A histidine on a strand of the target, a DUF4255 domain-containing protein from Streptomyces, offered a binder both a ring to rest against and a hydrogen-bonding partner. The design built around it was a helical minibinder of 92 residues. All structures and binding effects described here were computed, not measured.

Target sequence: MALQVPQPPQESRSAAEAGVELLAGLGRVRTAMLLPATADELRLAHPLQMYVIGLADLPGGLDRAQPVAWRYLVQHDSGPVALAETVRDEAGGHVFSQLNYGPFVAGTAGALAAAGREPGDAEVRLLHLPAVHLIAVWLHSPASDTLVPAAPAPPGIEANRAYPVAELFALLARDAPQDVLPPEAEDDRGGG

Starting binder: MKYKVTPRVQRYIDMLKKLAKKENYIGMLIVLDRLFEIVGAKDGAEFLDWLEDYLEERAKEDEEYEILLDKFIDVAGSANYYYDGVVNYGPR

Structure prediction before any mutation:
């Protein structure tokens, strides 16, 4: 099966390449190297238009999702090492916005691989629900929409499994993300 | 220390310990998002460095903090960089 990958604007791809070149080899939190390769060892792959949807919008379905960014897997011979992102500025130009590291990089690659095993010729998109830190590959076609969550996924959601939209959204609507927060106490306002 | 570990802050760190033992990565990110606000942090790198330093000290004599530190390092490795060098935590 062949997935239909939208062509990103050339300005977006160029901005992502420049951002990777700028940030290649930088450490960030400790002396650990988060992008451990030089820019010429890295290449962009798998362009994905990223859409965002909020928990309050889930009843309206995927029509409520808004395109906000382009993301690219940053590949090294050892495998994917980062996600590069571009956004549109106020003038409508595409600018580099961030470079993502960590488990969602391999998770996104895994979800893309799982999505590639689905039947049909869907357009591939990326869906983000920030409130629960969900990233999912969105397989879009005129007939149907399917979501494949990337690892790590919220509890009760299986990564790399293809879900009908209504099923996944129902699962997300049942779990309150604030359930993991400690209960509020009377002295919390002064404590910080 | 950069930020104070008040009783409220301690309750959030205690929740992080529980979530780390369960390997609930998404839950840890949600708690970290709120903790960032609670301590009044404005810079992700400073917040993550502070928390890592705190966890390292506690882990010297407490196995639950050793587990939390290990899982926290995975989360901190997911930090984002903006073009101008501003760092946010979390892998979005």
């Amino acid at each position: 099966m062949a997935l239909q990958v939208p062509q990103p604007p050339q300005e977006s791809r160029s901005a992502a390449e420049a951002g990777v070149e700028l940030l290649a080899g930088l450490g960030r939190v400790r002396t650990a190297m988060l992008l451990p390769a030089t820019a010429d060892e890295l290449r962009l792959a798998h362009p994905l238009q990223m859409y965002v949807i909020g928990l309050a919008d889930l009843p309206g379905g995927l029509d409520r999702a808004q395109p906000v960014a382009w993301r690219y897997l940053v590949q090294h011979d050892s495998g994917p090492v980062a996600l590069a992102e571009t956004v549109r500025d106020e003038a409508g130009g595409h600018v580099f916005s961030q470079l993502n590291y960590g488990p969602f990089v391999a998770g996104t690659a895994g979800a893309l691989a799982a999505a590639g095993r689905e039947p049909g010729d869907a357009e591939v998109r990326l869906l983000h629900l920030p409130a629960v830190h969900l990233i999912a590959v969105w397989l879009h076609s005129p007939a149907s929409d399917t979501l494949v969550p990337a690892a790590p996924a919220p509890p009760g959601i299986e990564a790399n499994r293809a879900y009908p939209v209504a099923e996944l959204f129902a699962l997300l609507a049942r779990d309150a993300p604030q359930d993991v927060l400690p209960p509020e106490a009377e002295d919390d306002r002064g404590g910080g | 220390m950069k930020y104070k570990v008040t009783p409220r802050v301690q309750r959030y760190i205690d929740m992080l310990k529980k979530l780390a033992k369960k390997e609930n990565y998404i839950g840890m990110l949600i708690v970290l998002d709120r903790l960032f606000e609670i301590v009044g942090a404005k810079d992700g790198a400073e917040f993550l460095d502070w928390l890592e330093d705190y966890l390292e000290e506690r882990a010297k004599e407490d196995e639950e903090y050793e587990i939390l530190l290990d899982k926290f390092i995975d989360v901190a490795g997911s930090a984002n960089y903006y073009y101008d060098g501003v760092v946010n935590y979390g892998p979005r």

That histidine, His133, met Ile26, Leu29 and Asp33 of the binder's helix 2. Helix 1 lay along the target loop from Val180 to Asp188, acidic residues of helix 3 paired with target Arg30, and helix 4 ran beside the target strand carrying Gln98. Each round edited the working design, the best binder so far, and was judged against it.

## Round 1: Glu56→Trp

The predicted effect of Glu56→Trp on binding was about neutral. The helix 3 glutamate had formed a salt bridge with target Arg30, whereas tryptophan found no lasting partner and the binder shifted. That bridge seemed dispensable, but the edit was not kept.

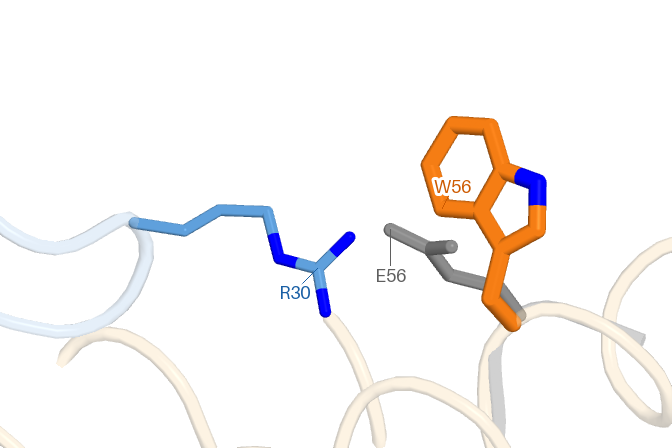
Glu56→Trp near target Arg30, with the old side chain in gray, the new one in orange and the target in blue. Only one of the repeated predictions is pictured each time, with dashes for its possible hydrogen bonds; the text follows the consensus of the predictions, so the two can differ.

## Round 2: Tyr25→His/Glu52→Lys/Glu56→Phe

Tyr25→His/Glu52→Lys/Glu56→Phe made modelled binding little different. In helix 2, histidine preserved the tyrosine's contact with target Pro152. In helix 3, the salt bridges to target Arg30 vanished as the binder moved, including that of unedited Asp53. This again suggested that they contributed little, and the working design stood.

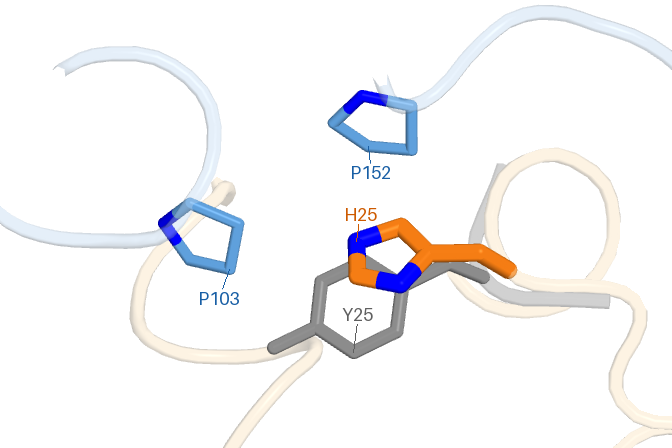
Tyr25→His beside target Pro103 and Pro152.

## Round 3: Ser78→Gln

Ser78→Gln was predicted to strongly disfavor complex formation. The helix 4 serine had only grazed target Tyr101 and Pro103, and with glutamine the binder could not be placed reliably. No new contacts were available to explain the loss, and serine stayed.

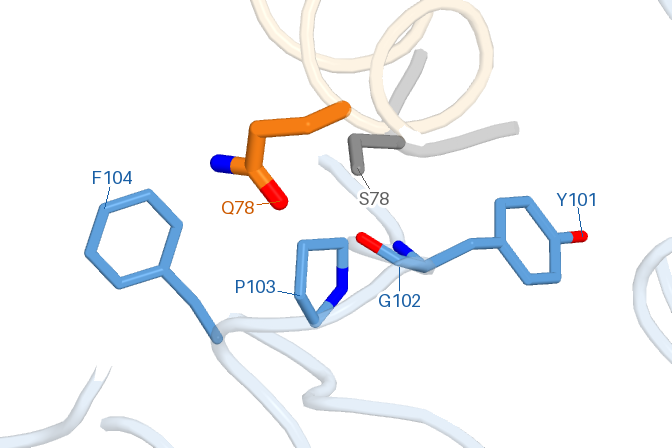
Ser78→Gln laid onto the earlier design's pose, beside target Tyr101 through Phe104.

## Round 4: Ser78→Leu

With Ser78→Leu, the complex was expected to be far less stable. Leucine, too, left the binding arrangement uncertain and was discarded. Since polar and nonpolar replacements fared alike, the pose at this stage may have left little room beyond serine.

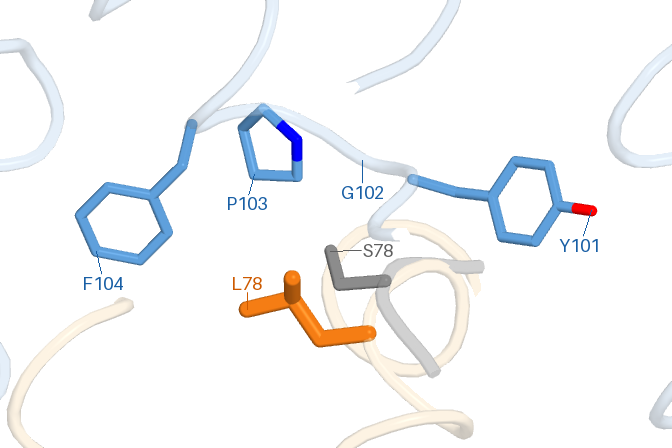
Ser78→Leu laid onto the earlier design's pose, near target Tyr101 through Phe104.

## Round 5: Ala79→Ser

The computed effect of Ala79→Ser was an improvement. Alanine in helix 4 had brushed target Leu99, while serine held no steady contact. The binder shifted, however, and its neighboring Ser78 gained a hydrogen bond to the backbone of target Tyr101, so the benefit was probably indirect. The edit was kept.

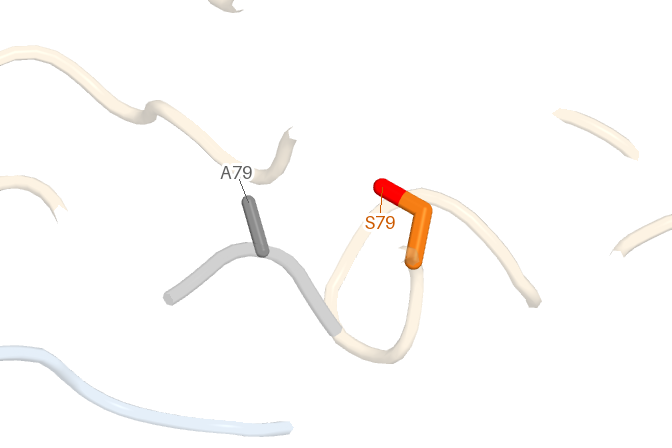
Ala79→Ser, with the old binder laid onto the new pose.

## Round 6: Glu52→Tyr/Asp84→Arg

Glu52→Tyr/Asp84→Arg made predicted binding stronger. As the pose adjusted, position 52 gave up its salt bridge to target Arg30 and laid a tyrosine against that residue and Thr31. In helix 4, Arg84 just reached target Ser97 and Gln98, where aspartate had lacked a partner. Broader packing or the reversed charge could have helped, and both edits were carried forward.

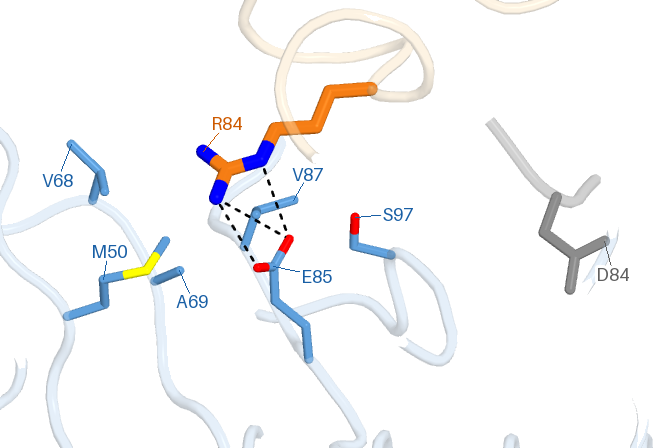
Asp84→Arg near target Glu85, Val87 and Ser97, with the old binder laid onto the new pose.

## Round 7: Tyr12→Ile

In the model, Tyr12→Ile seemed to strongly disfavor complex formation. The helix 1 tyrosine had rested on target Pro182 and hydrogen-bonded to Glu184. Isoleucine, shorter and without a hydroxyl, did neither, and binder Leu19 and Val31 slipped off target Val180. Tyrosine apparently anchored this loop and was retained.

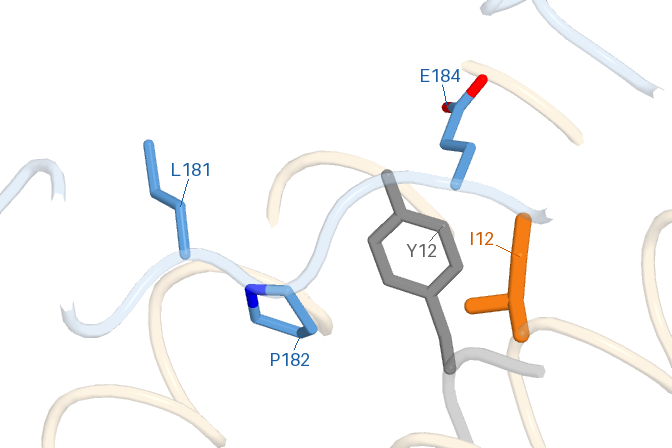
Tyr12→Ile beside target Leu181, Pro182 and Glu184.

## Round 8: Tyr81→Ser/Gly85→Ala/Pro91→Ile

Once the binder acquired Tyr81→Ser/Gly85→Ala/Pro91→Ile, the predicted complex was more stable. In helix 4, Tyr81 had merely skimmed target His133, but serine hydrogen-bonded to target Arg71 and Gln98. Ala85 set a methyl group on target Pro130, where glycine had held nothing. In the terminal loop, Ile91 traded proline's faint contacts for nonpolar packing against target Val52 and Ile53.

The binder resettled, bringing its Tyr82 against target Pro130 and His133. All three edits were kept, though none could be credited alone.

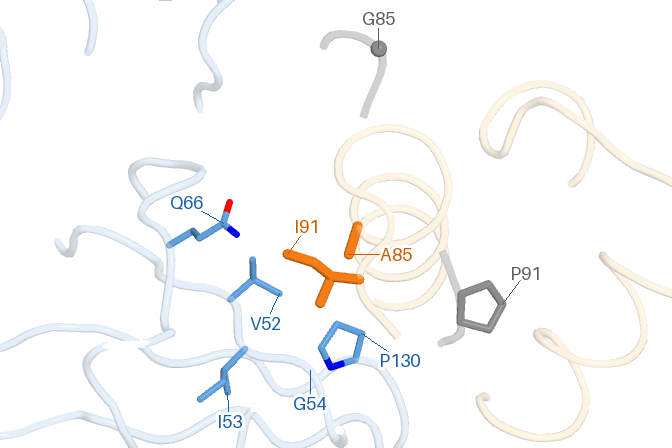
Pro91→Ile and Gly85→Ala near target Val52, Ile53 and Pro130, with the old binder laid onto the new pose.

## Round 9: Tyr89→Phe

The modelled effect of Tyr89→Phe was roughly neutral. Either ring at this helix 4 position leaned on target Val68, suggesting that the hydroxyl added little. Tyrosine remained.

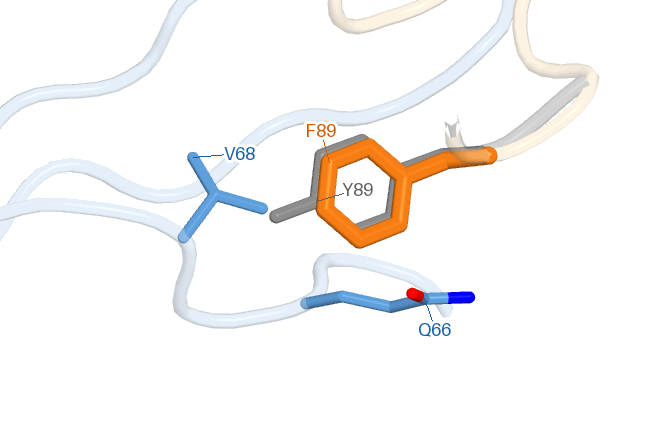
Tyr89→Phe beside target Gln66 and Val68.

## Round 10: Asp49→Trp/Gly77→Asn

Asp49→Trp/Gly77→Asn made computed binding much weaker. Position 49 in helix 3 had no steady partner in either form. In helix 4, Gly77's backbone had bonded to target Gln98, whereas asparagine engaged target Tyr101, and binder Asn80 and Ser81 lost hydrogen bonds. The added side chain may have displaced the helix, but the edits' effects were not separated. Both were dropped.

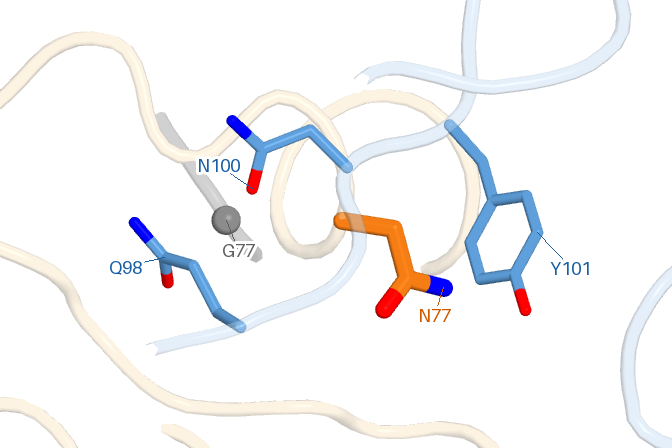
Gly77→Asn near target Gln98, Asn100 and Tyr101.

## Round 11: Lys18→Phe/Tyr25→Val/Leu29→Tyr

Lys18→Phe/Tyr25→Val/Leu29→Tyr was predicted to weigh heavily against complex formation. Position 18 in helix 1 stayed unengaged. Val25 still met target Pro152 but no longer reached Pro103, while Tyr29 touched target Phe104 and His133 as leucine had. Binder Asp74 and Gly77 also lost contacts, hinting that reshaping helix 2 disturbed helix 4. The set was rejected.

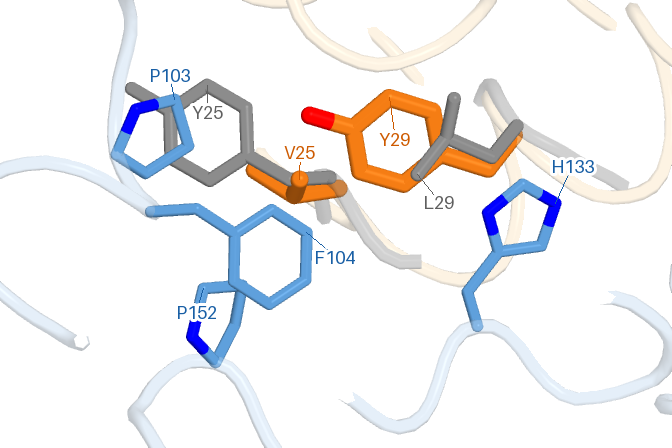
Leu29→Tyr and Tyr25→Val among target Pro103, Phe104, His133 and Pro152.

## Round 12: Val31→Tyr

With Val31→Tyr, the expected stability of the complex fell sharply. The helix 2 valine had lightly touched target Leu181, and the variant yielded no dependable pose. A large ring perhaps crowded that loop or the binder's own core, so valine stayed.

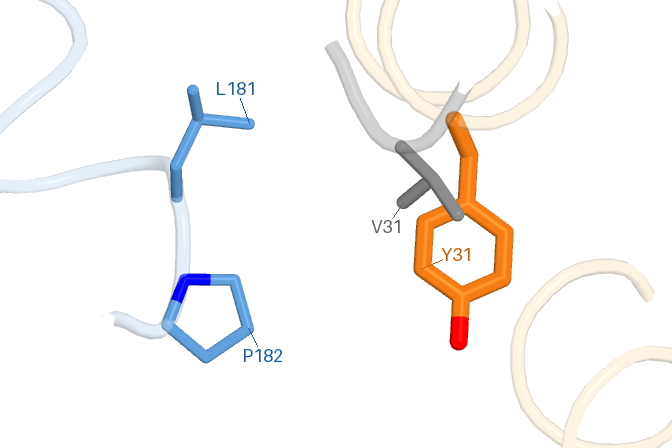
Val31→Tyr near target Leu181 and Pro182.

## Round 13: Asp49→Leu

The effect of Asp49→Leu was a large reduction in predicted binding. Neither side chain steadily touched the target, yet the binder moved and its Gly77, Ser81 and Tyr82 lost contacts. Local contacts did not explain this, and the result cautioned against blaming round 10 on Gly77→Asn alone. Aspartate was retained.

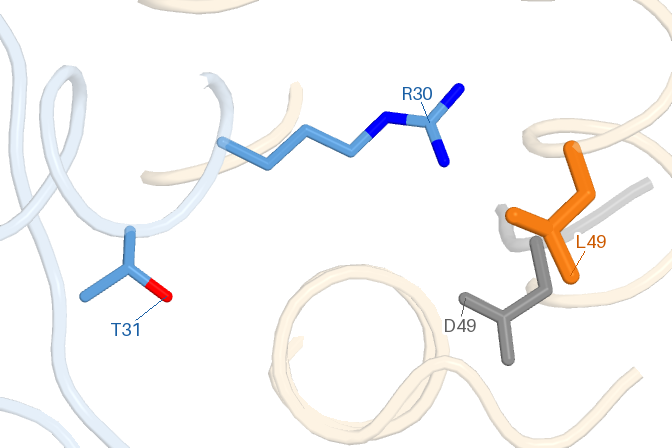
Asp49→Leu with target Arg30 and Thr31.

## Round 14: Ile30→Glu

Ile30→Glu made modelled binding far weaker. Isoleucine in helix 2 had lain against target Pro177, while the glutamate variant could not be positioned with confidence. Burying a charge against a largely nonpolar loop was a plausible cost, and the edit was discarded.

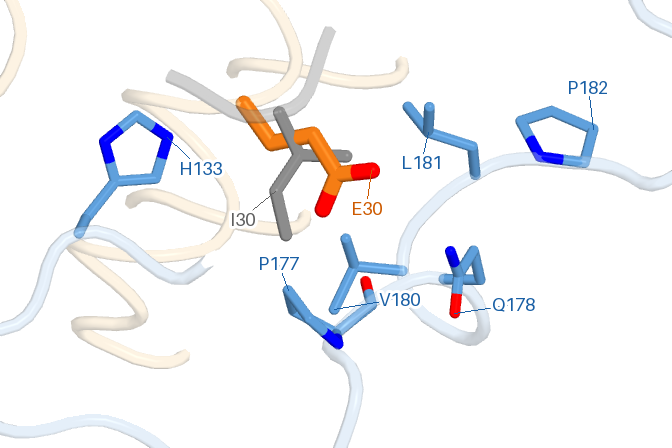
Ile30→Glu near target His133, Pro177, Val180 and Leu181.

## Round 15: Ser78→Glu

Relative to the working design, Ser78→Glu was predicted to favor complex formation. Serine by now rested on target Phe104. Glutamate preserved that contact and added a salt bridge to target Arg71 and a hydrogen bond to Asn100, and it was adopted.

Charge pairing may explain why it outdid the similarly sized glutamine. However, the binder had moved since rounds 3 and 4, so the available room may also have changed.

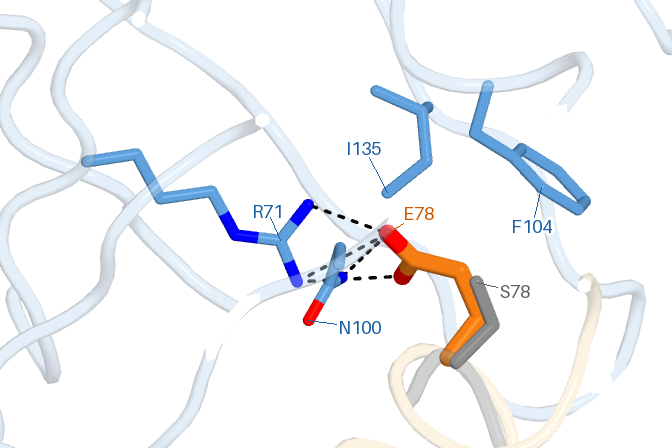
Ser78→Glu among target Arg71, Asn100, Phe104 and Ile135.

## Round 16: Met15→Ala/Ser79→Ala

With Met15→Ala/Ser79→Ala, the computed complex was more stable. Methionine in helix 1 had pressed on target Val180 and Pro182, which alanine scarcely reached. Position 79, restored to its starting residue, had no steady partner either way. Binder Ile91 gained contact with target Pro130, but other contacts were lost, leaving the improvement largely unexplained. Both edits were kept.

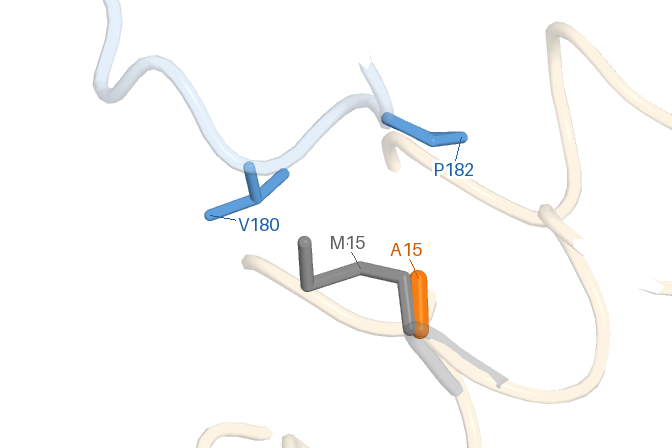
Met15→Ala beside target Val180 and Pro182.

## Round 17: Arg8→Tyr/Arg84→Tyr

The predicted effect of Arg8→Tyr/Arg84→Tyr was a reduction in binding. Arg8 in helix 1 had formed salt bridges with target Glu184 and Asp188, whereas tyrosine only leaned on Asp188. Arg84 had paired with target Glu85 and hydrogen-bonded to Ser97 and Gln98, but its replacement just grazed target Val87 and Arg88. Lost charge pairing was the likely cause, and neither edit was kept.

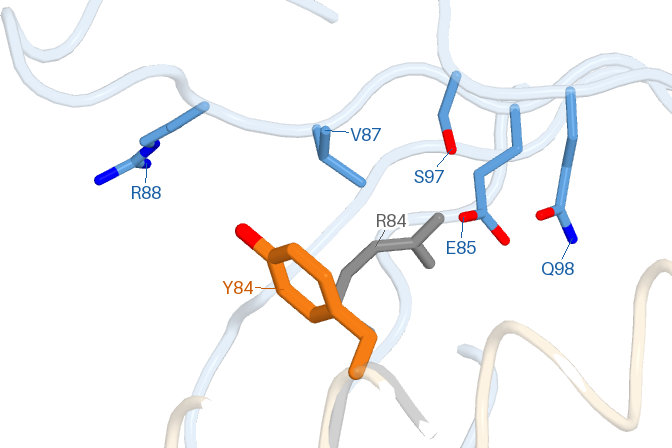
Arg84→Tyr near target Glu85, Val87, Arg88, Ser97 and Gln98.

## What the predictions favored

The best design came from round 16 and was predicted to bind far better than the start. It carried Met15→Ala/Glu52→Tyr/Ser78→Glu/Tyr81→Ser/Asp84→Arg/Gly85→Ala/Pro91→Ile.

Final binder: MKYKVTPRVQRYIDALKKLAKKENYIGMLIVLDRLFEIVGAKDGAEFLDWLYDYLEERAKEDEEYEILLDKFIDVAGEANSYYRAVVNYGIR

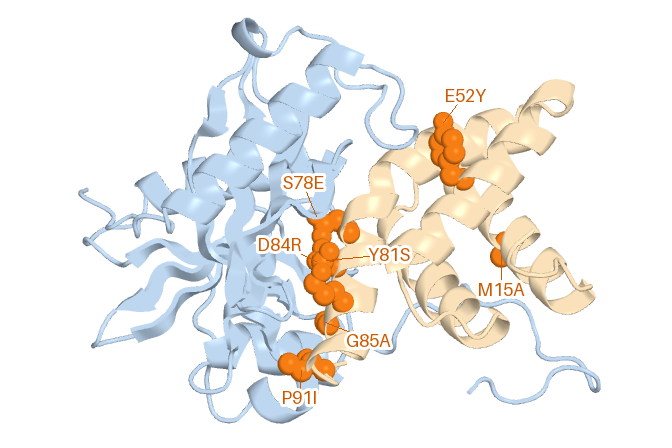
The final complex, with the target in pale blue, the binder in pale orange and side chains that differ from the start as orange spheres.

Along helix 4, the predictions favored polar groups matched to the target's strands: Glu78 and a small Ser81 facing target Arg71, and Arg84 facing target Glu85. Beyond these they favored nonpolar packing, with Ala85 on target Pro130, an aromatic ring at 89 on target Val68, and Ile91 on target Val52 and Ile53. The gains at 81, 84, 85 and 91 were seen only in combinations.

The target loop from Val180 to Asp188 was best met by the binder's positive Arg8, hydrogen-bonding Tyr12 and aliphatic Ile30 and Val31. Binder Tyr25 and Leu29 covered the patch around target Phe104 and His133, while salt bridges to target Arg30 appeared optional. The predictions argued against a negative charge at binder position 30, a bulky ring at 31, losing the tyrosine at 12, a hydrophobic replacement for Asp49, and removing the arginines at 8 and 84 together.